# Tuning a minibinder for a PsbP domain protein

The target is a PsbP C-terminal domain-containing protein from seed plants.

Target sequence: MGGNSDKKASAEYIYDVPDGWKEKPVSKIQKGTNGTDSEFYNPKKKSEKEYLTFLDGIRKLAPKEVVLNNLALSDVDLQDLIASAENLSSEERKDDKGQVYYVYEIDGAGAHSLISVTCANNKLYAHFVNAPNPEWSKDQDTLRHIHESFKTVG

Starting minibinder: QPDSVLEPSNPDGTRTYRARRSPEEDRELFEILLEAAERGERQAMRHLIAVYIRNGEYEKVAEVLAAYQ

Structure prediction before any mutation:
């Protein structure tokens, strides 16, 4: 009987984090009540951050407009950003395994958000990259990299 | 022990975060959600409404909305 578990094989999702960013602790109560599973932020500007949320019990994606609106039901900051948006774009992408991702970009009045959403493991996952406009202007290559790095595994 | 790990730095100036939750933790977190919504906590109620809408359970949506308002 060889090795029968592997941390890499058992992960649900991955994303990249810029060096120097700090993990924001998320309590179990917070995870259960608002769905945020993990969060990392730039300690020099705490509103420059990325985080992962999920909705349990979701087996497939609805149309991409419906999905964004549903995410906003439980996220007041997202509601405000959508309301202030100067530009909002969305697209559907498939990875090499045929898994569908919805990708949104919101150019709000004071902040920029990149969002990727997919269904896997009986959950709807949403990965957010948020930055105030000055940090977006300075860091957007890095922010797009970490946004594009998000994937579910298995 | 946490099921999540932040790997050593990559050459491009990032670190890869890998995460997993156990099925037992998933069940426990959903119970926390239900209990918080039953107590009237607004964030939990909004989260639960989002789940029920996505699953088409509209009678349950109406029940949570009535308590929310």
């Amino acid at each position: 009987m060889g090795g029968n578990s592997d941390k890499k094989a058992s992960a649900e999702y991955i994303y990249d984090v810029p060096d120097g960013w700090k993990e924001k602790p998320v309590s179990k109560i917070q995870k259960g009540t608002n769905g945020t599973d993990s969060e990392f932020y730039n300690p020099k500007k705490k509103s420059e951050k990325e985080y992962l949320t999920f909705l349990d019990g979701i087996r497939k994606l609805a149309p991409k407009e419906v999905v964004l609106n549903n995410l906003a039901l439980s996220d007041v900051d997202l509601q405000d950003l959508i309301a202030s948006a100067e530009n909002l774009s969305s697209e559907e992408r498939k990875d090499d395994k045929g898994q569908v991702y919805y990708v949104y970009e919101i150019d709000g009045a004071g902040a920029h958000s990149l969002i990727s959403v997919t269904c896997a493991n009986n959950k709807l996952y949403a990965h957010f990259v948020n930055a105030p406009n000055p940090e977006w202007s300075k860091d957007q290559d890095t922010l797009r990299h970490i946004h594009e790095s998000f994937k579910t595994v298995g | 022990q946490p099921d999540s790990v932040l790997e050593p730095s990559n050459p491009d100036g990032t670190r890869t975060y890998r995460a997993r939750r156990s099925p037992e933790e998933d069940r426990e977190l959903f119970e926390i959600l239900l209990e918080a919504a039953e107590r009237g906590e607004r964030q939990a109620m909004r989260h639960l409404i989002a789940v029920y809408i996505r699953n088409g359970e509209y009678e349950k949506v109406a029940e949570v909305l009535a308590a929310y308002q």

All structures and outcomes below are computed predictions, plausible but unverified by experiment.

## 1. R21Y and I53L

The binder's Arg21 forms a salt bridge with target Asp37 and rests on target Phe54, while its Ile53 grazes target Asn70 and Leu73. Do R21Y and I53L together strengthen, weaken or preserve binding?

They weaken it greatly, by this prediction. The mutant has no reliable bound position, so the contacts offer no explanation, and neither mutation can be blamed alone.

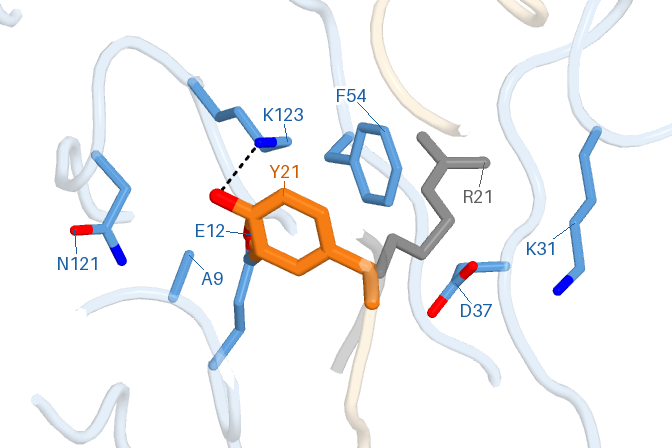
R21Y, with the old side chain in gray, the new one in orange, and target residues including Asp37 and Phe54 in blue. Here and below, any dashes link polar atoms that lie close in one sampled model; some don't hold up in repeat predictions, and the text doesn't count them.

## 2. A19Y

The binder's Ala19 pairs its backbone with target Glu12 and Tyr13. Does the A19Y mutant bind better or worse than the starting design?

Far worse, as modelled. Tyr19 keeps the pairing, touches target Asp37 and hydrogen-bonds to target Lys31. These contacts don't explain the drop, though a rigid ring may be hard to accommodate here.

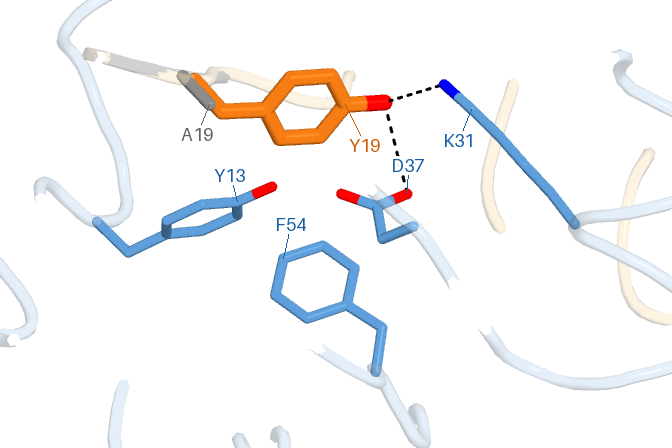
A19Y beside target Tyr13, Lys31 and Asp37.

## 3. A19M and L29M

The binder's Ala19 sits against target Tyr13, and its Leu29 against target Lys28, Lys31 and Gly32. Do A19M and L29M bring stronger binding?

No, predicted binding weakens. Met19 keeps alanine's contacts, while Met29 trades target Lys28 and Gly32 for Phe54. That shift may unsettle the binder's first helix, but either mutation could be responsible.

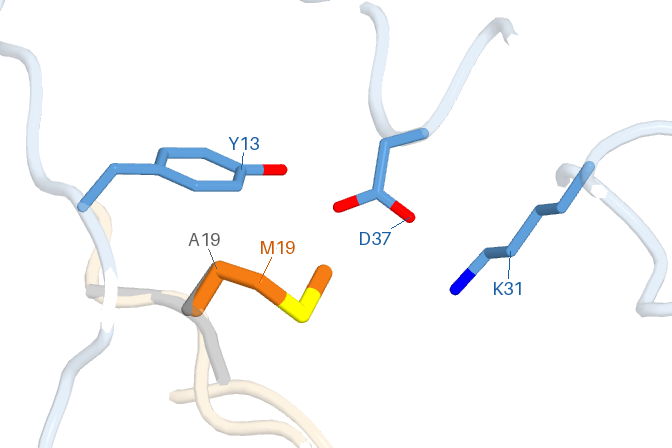
A19M with target Tyr13, Lys31 and Asp37.

## 4. A19N and H47S

The binder's Ala19 lies along the target's strand, and its His47 leans on target Leu55. Should we expect A19N and H47S to leave binding intact or change it?

Predicted binding stays about intact. Asn19 adds hydrogen bonds to target Glu12 and Tyr13, and Ser47 bonds to the backbone of target Thr33, perhaps offsetting the lost Leu55 contact.

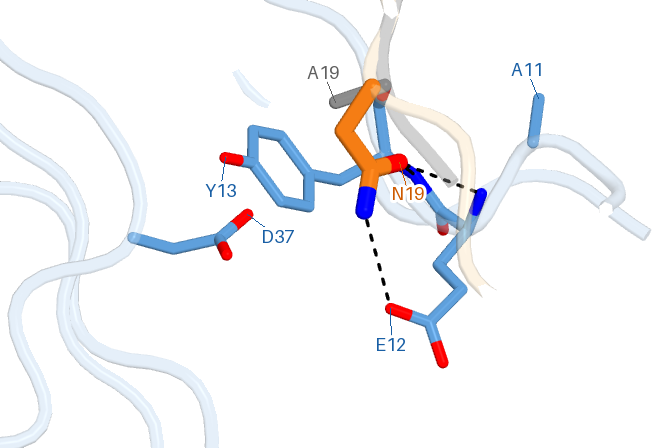
A19N near target Glu12, Tyr13 and Asp37.

## 5. R21L

R21L removes the charge that pairs binder Arg21 with target Asp37. Is binding likely to strengthen, weaken or hold?

It holds, by this estimate. Leu21 nestles among target Glu12, Tyr13, Asp37, Phe54 and Lys123, suggesting that close packing can stand in for the salt bridge.

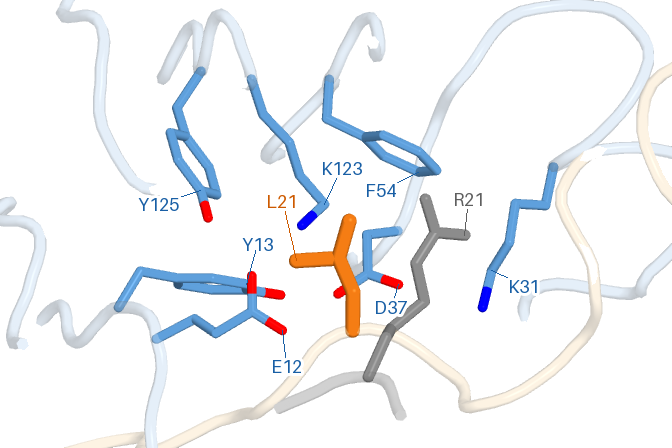
R21L among target Glu12, Tyr13, Asp37, Phe54 and Lys123.

## 6. I32R

Ile32, in the binder's first helix, rests against target Lys28. Would the I32R mutant bind better or worse than the start?

Worse; modelled binding drops. Arg32 only brushes Lys28, and binder Val51 loses touch with target Leu55. Isoleucine probably suits the lysine's hydrocarbon stem, whereas arginine brings a like charge.

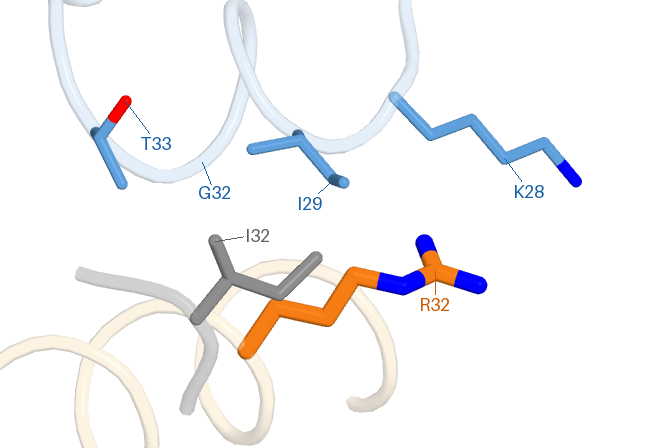
I32R facing target Lys28, Ile29 and Gly32.

## 7. Y17F

The binder's Tyr17 lies across target Tyr13, Tyr15, Ser38 and Phe40. Does removing its hydroxyl with Y17F strengthen binding?

No; predicted binding roughly matches the start. Phe17 keeps those contacts and the backbone bond to target Tyr15, so the hydroxyl appears dispensable.

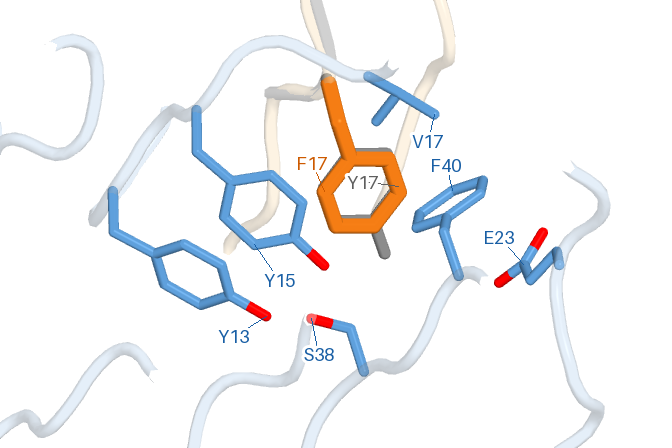
Y17F against target Tyr13, Tyr15, Ser38 and Phe40.

## 8. L33Y

The binder's Leu33 just reaches target Gly32 and Thr33. Should L33Y change binding or leave it alone?

The prediction is a change for the worse. Tyr33 presses on both residues, but binder Ala44 loses its own contact with Thr33. The ring may crowd this spot at its neighbour's expense.

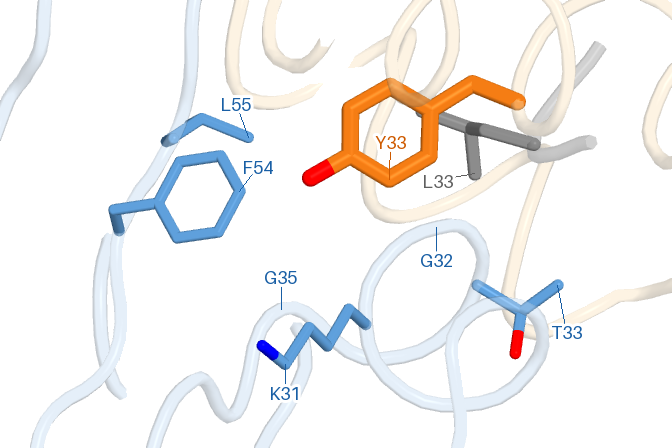
L33Y next to target Gly32 and Thr33.

## 9. R54Q

Arg54, in the binder's second helix, touches target Ile58 and Asn70 and hydrogen-bonds to the backbone of target Lys60. Does R54Q strengthen, weaken or preserve binding?

It strengthens it greatly, by this prediction. Gln54 settles against target Ile58 and Leu124, while binder Asn55 gains contacts with target Ile58 and Arg59. This largely hydrophobic patch probably prefers an uncharged side chain. R54Q is carried forward.

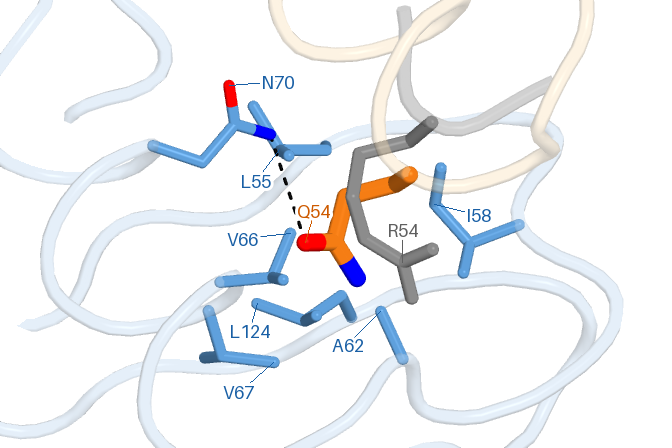
R54Q with target Ile58, Asn70 and Leu124.

## 10. D3Y and Q54F

The binder's Asp3 has no lasting target contact, and its Gln54 meets target Ile58 and Leu124. Does a mutant with D3Y and Q54F bind better or worse than the best design so far?

Better; predicted binding improves, and both mutations stay. Binder Phe54 fills a pocket lined by target Leu55, Ile58, Ala62, Val67, Asn70, Leu71 and Leu124, while Tyr3 reaches target Lys7 and Ala11. Burying the phenyl ring plausibly helps, though either mutation could supply the gain.

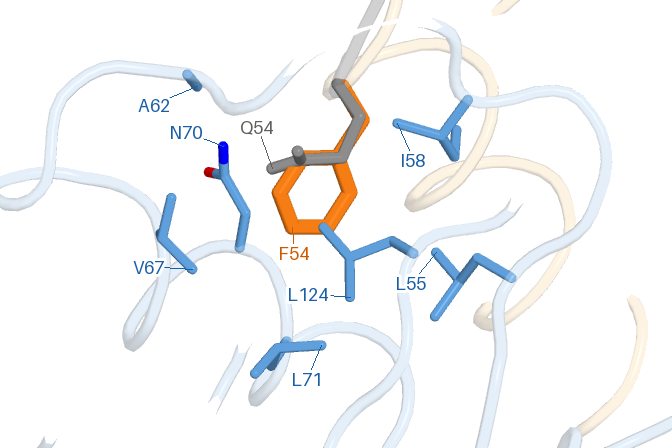
Q54F among target Leu55, Ile58, Val67, Leu71 and Leu124.

## 11. R15S and R18A

The binder's Arg15 pairs its backbone with target Val17, and its Arg18 lies on target Ile14. Do R15S and R18A tighten binding?

No; computed binding is about level. Ser15 keeps the pairing and hydrogen-bonds to target Asp19, while Ala18 makes only glancing contact. This stretch may rely mainly on its backbone.

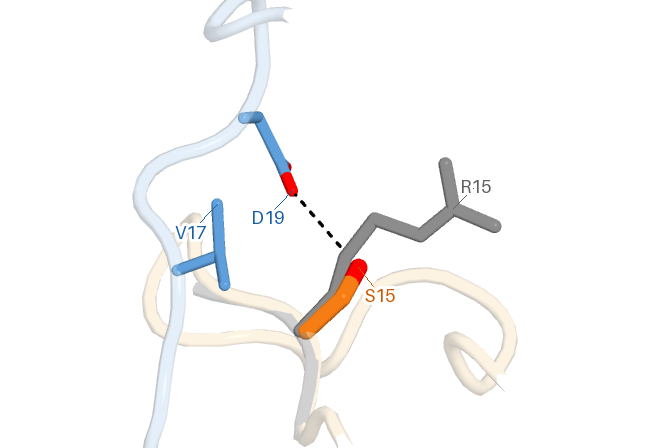
R15S beside target Val17 and Asp19.

## 12. T14S and A19R

The binder's Thr14 touches target Asp16, Val17 and Pro18, and its Ala19 touches target Tyr13. Should we expect T14S and A19R to alter binding?

They leave it about intact, as modelled. Arg19 gains a salt bridge with target Asp37 but approaches the positive Lys31. Ser14 sits more loosely, and nearby hydrogen bonds to target Asp19 disappear. Gains and losses may cancel.

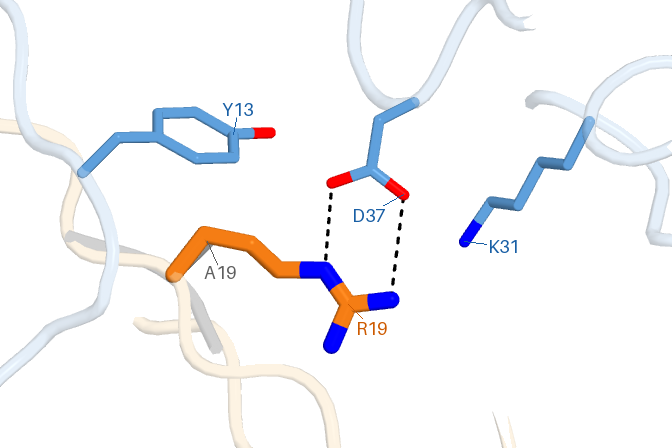
A19R near target Tyr13, Lys31 and Asp37.

## 13. F54M

The binder's Phe54 occupies the hydrophobic pocket around target Ile58 and Leu124. Does F54M strengthen, weaken or preserve binding?

It preserves it, by this estimate. Met54 touches target Ile58, Val67, Asn70 and Leu124, suggesting that a flexible hydrophobic chain also serves. The design keeps phenylalanine.

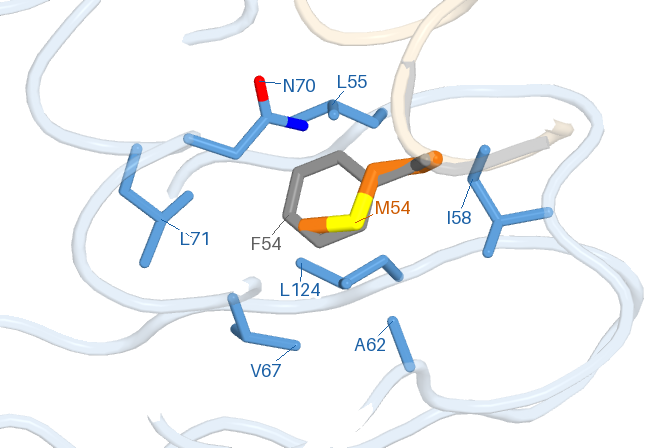
F54M with target Ile58, Val67, Asn70 and Leu124.

## 14. L29D and N55R

The binder's Leu29 contacts target Lys28, Lys31 and Gly32. Its Asn55 touches target Ile58 and bonds to the backbone of target Gly57. With L29D and N55R, is binding better or worse?

Better, the prediction says, and both are carried forward. Asp29 stays against target Lys31 and Gly32, while Arg55 rests on target Gly57 and bonds to the backbone of target Asp56. Each new charge may suit its oppositely charged neighbour, though neither forms a salt bridge.

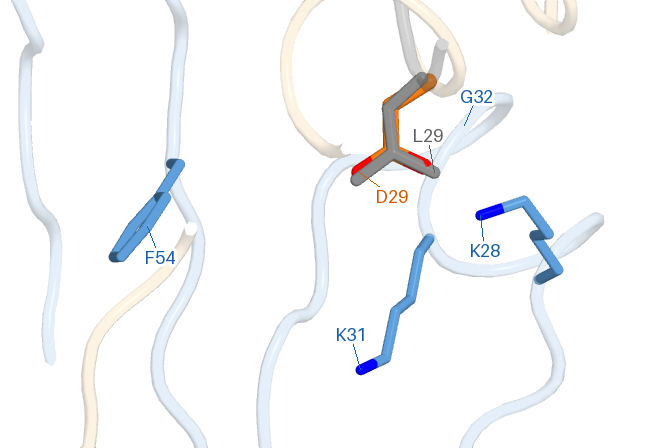
L29D facing target Lys28, Lys31 and Gly32.

## 15. L33F and R55K

The binder's Leu33 now sits on target Thr33, and its Arg55 engages target Asp56 and Gly57. Do L33F and R55K bring stronger binding than the best design so far?

No, predicted binding weakens sharply. Phe33 shifts to target Gly32, binder Asp29 loses its contacts, and Lys55 gives up the backbone bond and moves to target Ile58. Crowding would echo L33Y, but the lost bond could matter too.

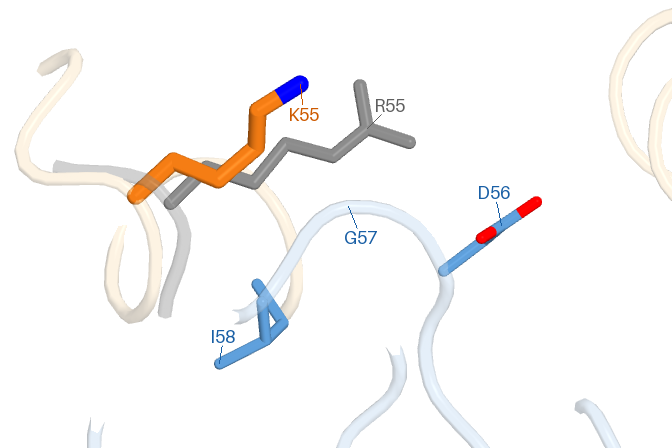
R55K beside target Asp56, Gly57 and Ile58.

## 16. D29L and V61A

The binder's Asp29 touches target Lys31 and Gly32, while its Val61 has no persistent target contact. Should D29L and V61A change binding or leave it intact?

They are predicted to leave it about intact. Leu29 regains target Lys28. This hints that N55R drove the earlier gain, although V61A clouds the comparison.

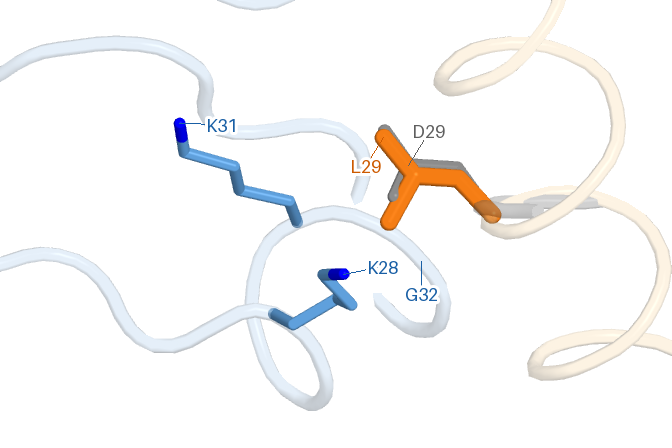
D29L with target Lys28, Lys31 and Gly32.

## 17. P2S and D29L

The binder's Pro2 doesn't reliably reach the target, and its Asp29 still meets target Lys31 and Gly32. Do P2S and D29L strengthen, weaken or preserve binding?

They preserve it, by this estimate. Ser2 stays unengaged and Leu29 again picks up target Lys28, further suggesting that binder position 29 needs no negative charge.

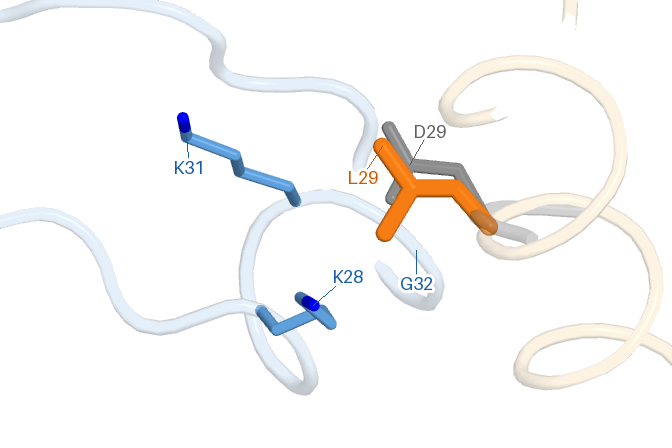
D29L against target Lys28, Lys31 and Gly32.

## 18. D26I

The binder's Asp26 forms a salt bridge with target Lys123 but sits near the negative target Asp56. Does the D26I mutant bind better or worse?

Neither; predicted binding is about the same. Ile26 lies against target Phe54 and Asp56, so new packing and relief from repulsion may repay the lost salt bridge.

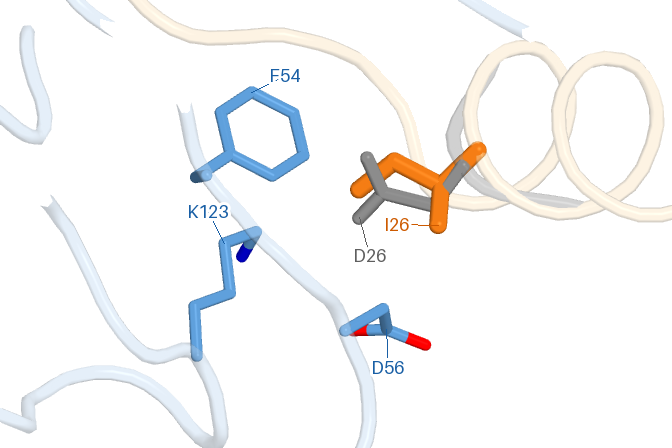
D26I near target Phe54, Asp56 and Lys123.

## What this target wants from a binder

The best design overall is mutant 14, which carries D3Y, L29D, R54F and N55R relative to the start and is predicted to bind far better.

Final sequence: QPYSVLEPSNPDGTRTYRARRSPEEDREDFEILLEAAERGERQAMRHLIAVYIFRGEYEKVAEVLAAYQ

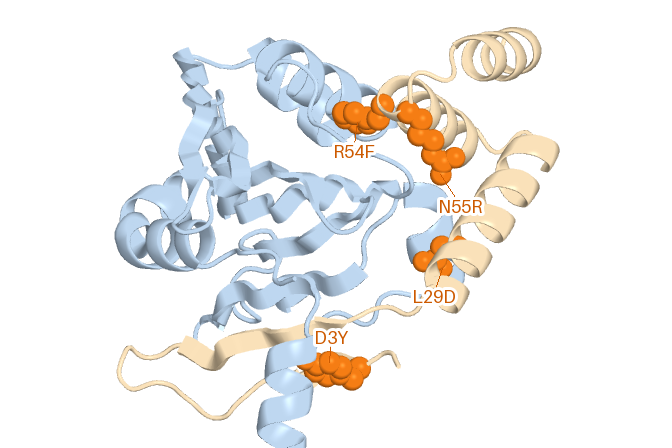
The final complex, with the target in pale blue, the binder in pale orange and side chains that differ from the start as orange spheres.

The predictions favor a binder strand, around positions 15 to 19, that pairs its backbone with the target from Glu12 to Val17. Either tyrosine or phenylalanine at binder position 17 covers the aromatic surface there. Alanine suffices at 19, and asparagine and arginine are tolerated in double mutants.

The clearest predicted preference is for an uncharged side chain at binder position 54, with phenylalanine or methionine filling the hydrophobic pocket. The binder's helices also fare best with isoleucine at 32, leucine at 33 and probably arginine at 55, where it reaches the target's backbone. Tyrosine at 3 may add to the interface. Binder positions 21, 26 and 29 accept either their final charged residues or the branched hydrophobic ones tried.

The predictions argue against tyrosine at binder positions 19 and 33, and against arginine at 32 and 54. They also disfavor three pairs whose effects remain entangled: R21Y with I53L, A19M with L29M, and L33F with R55K.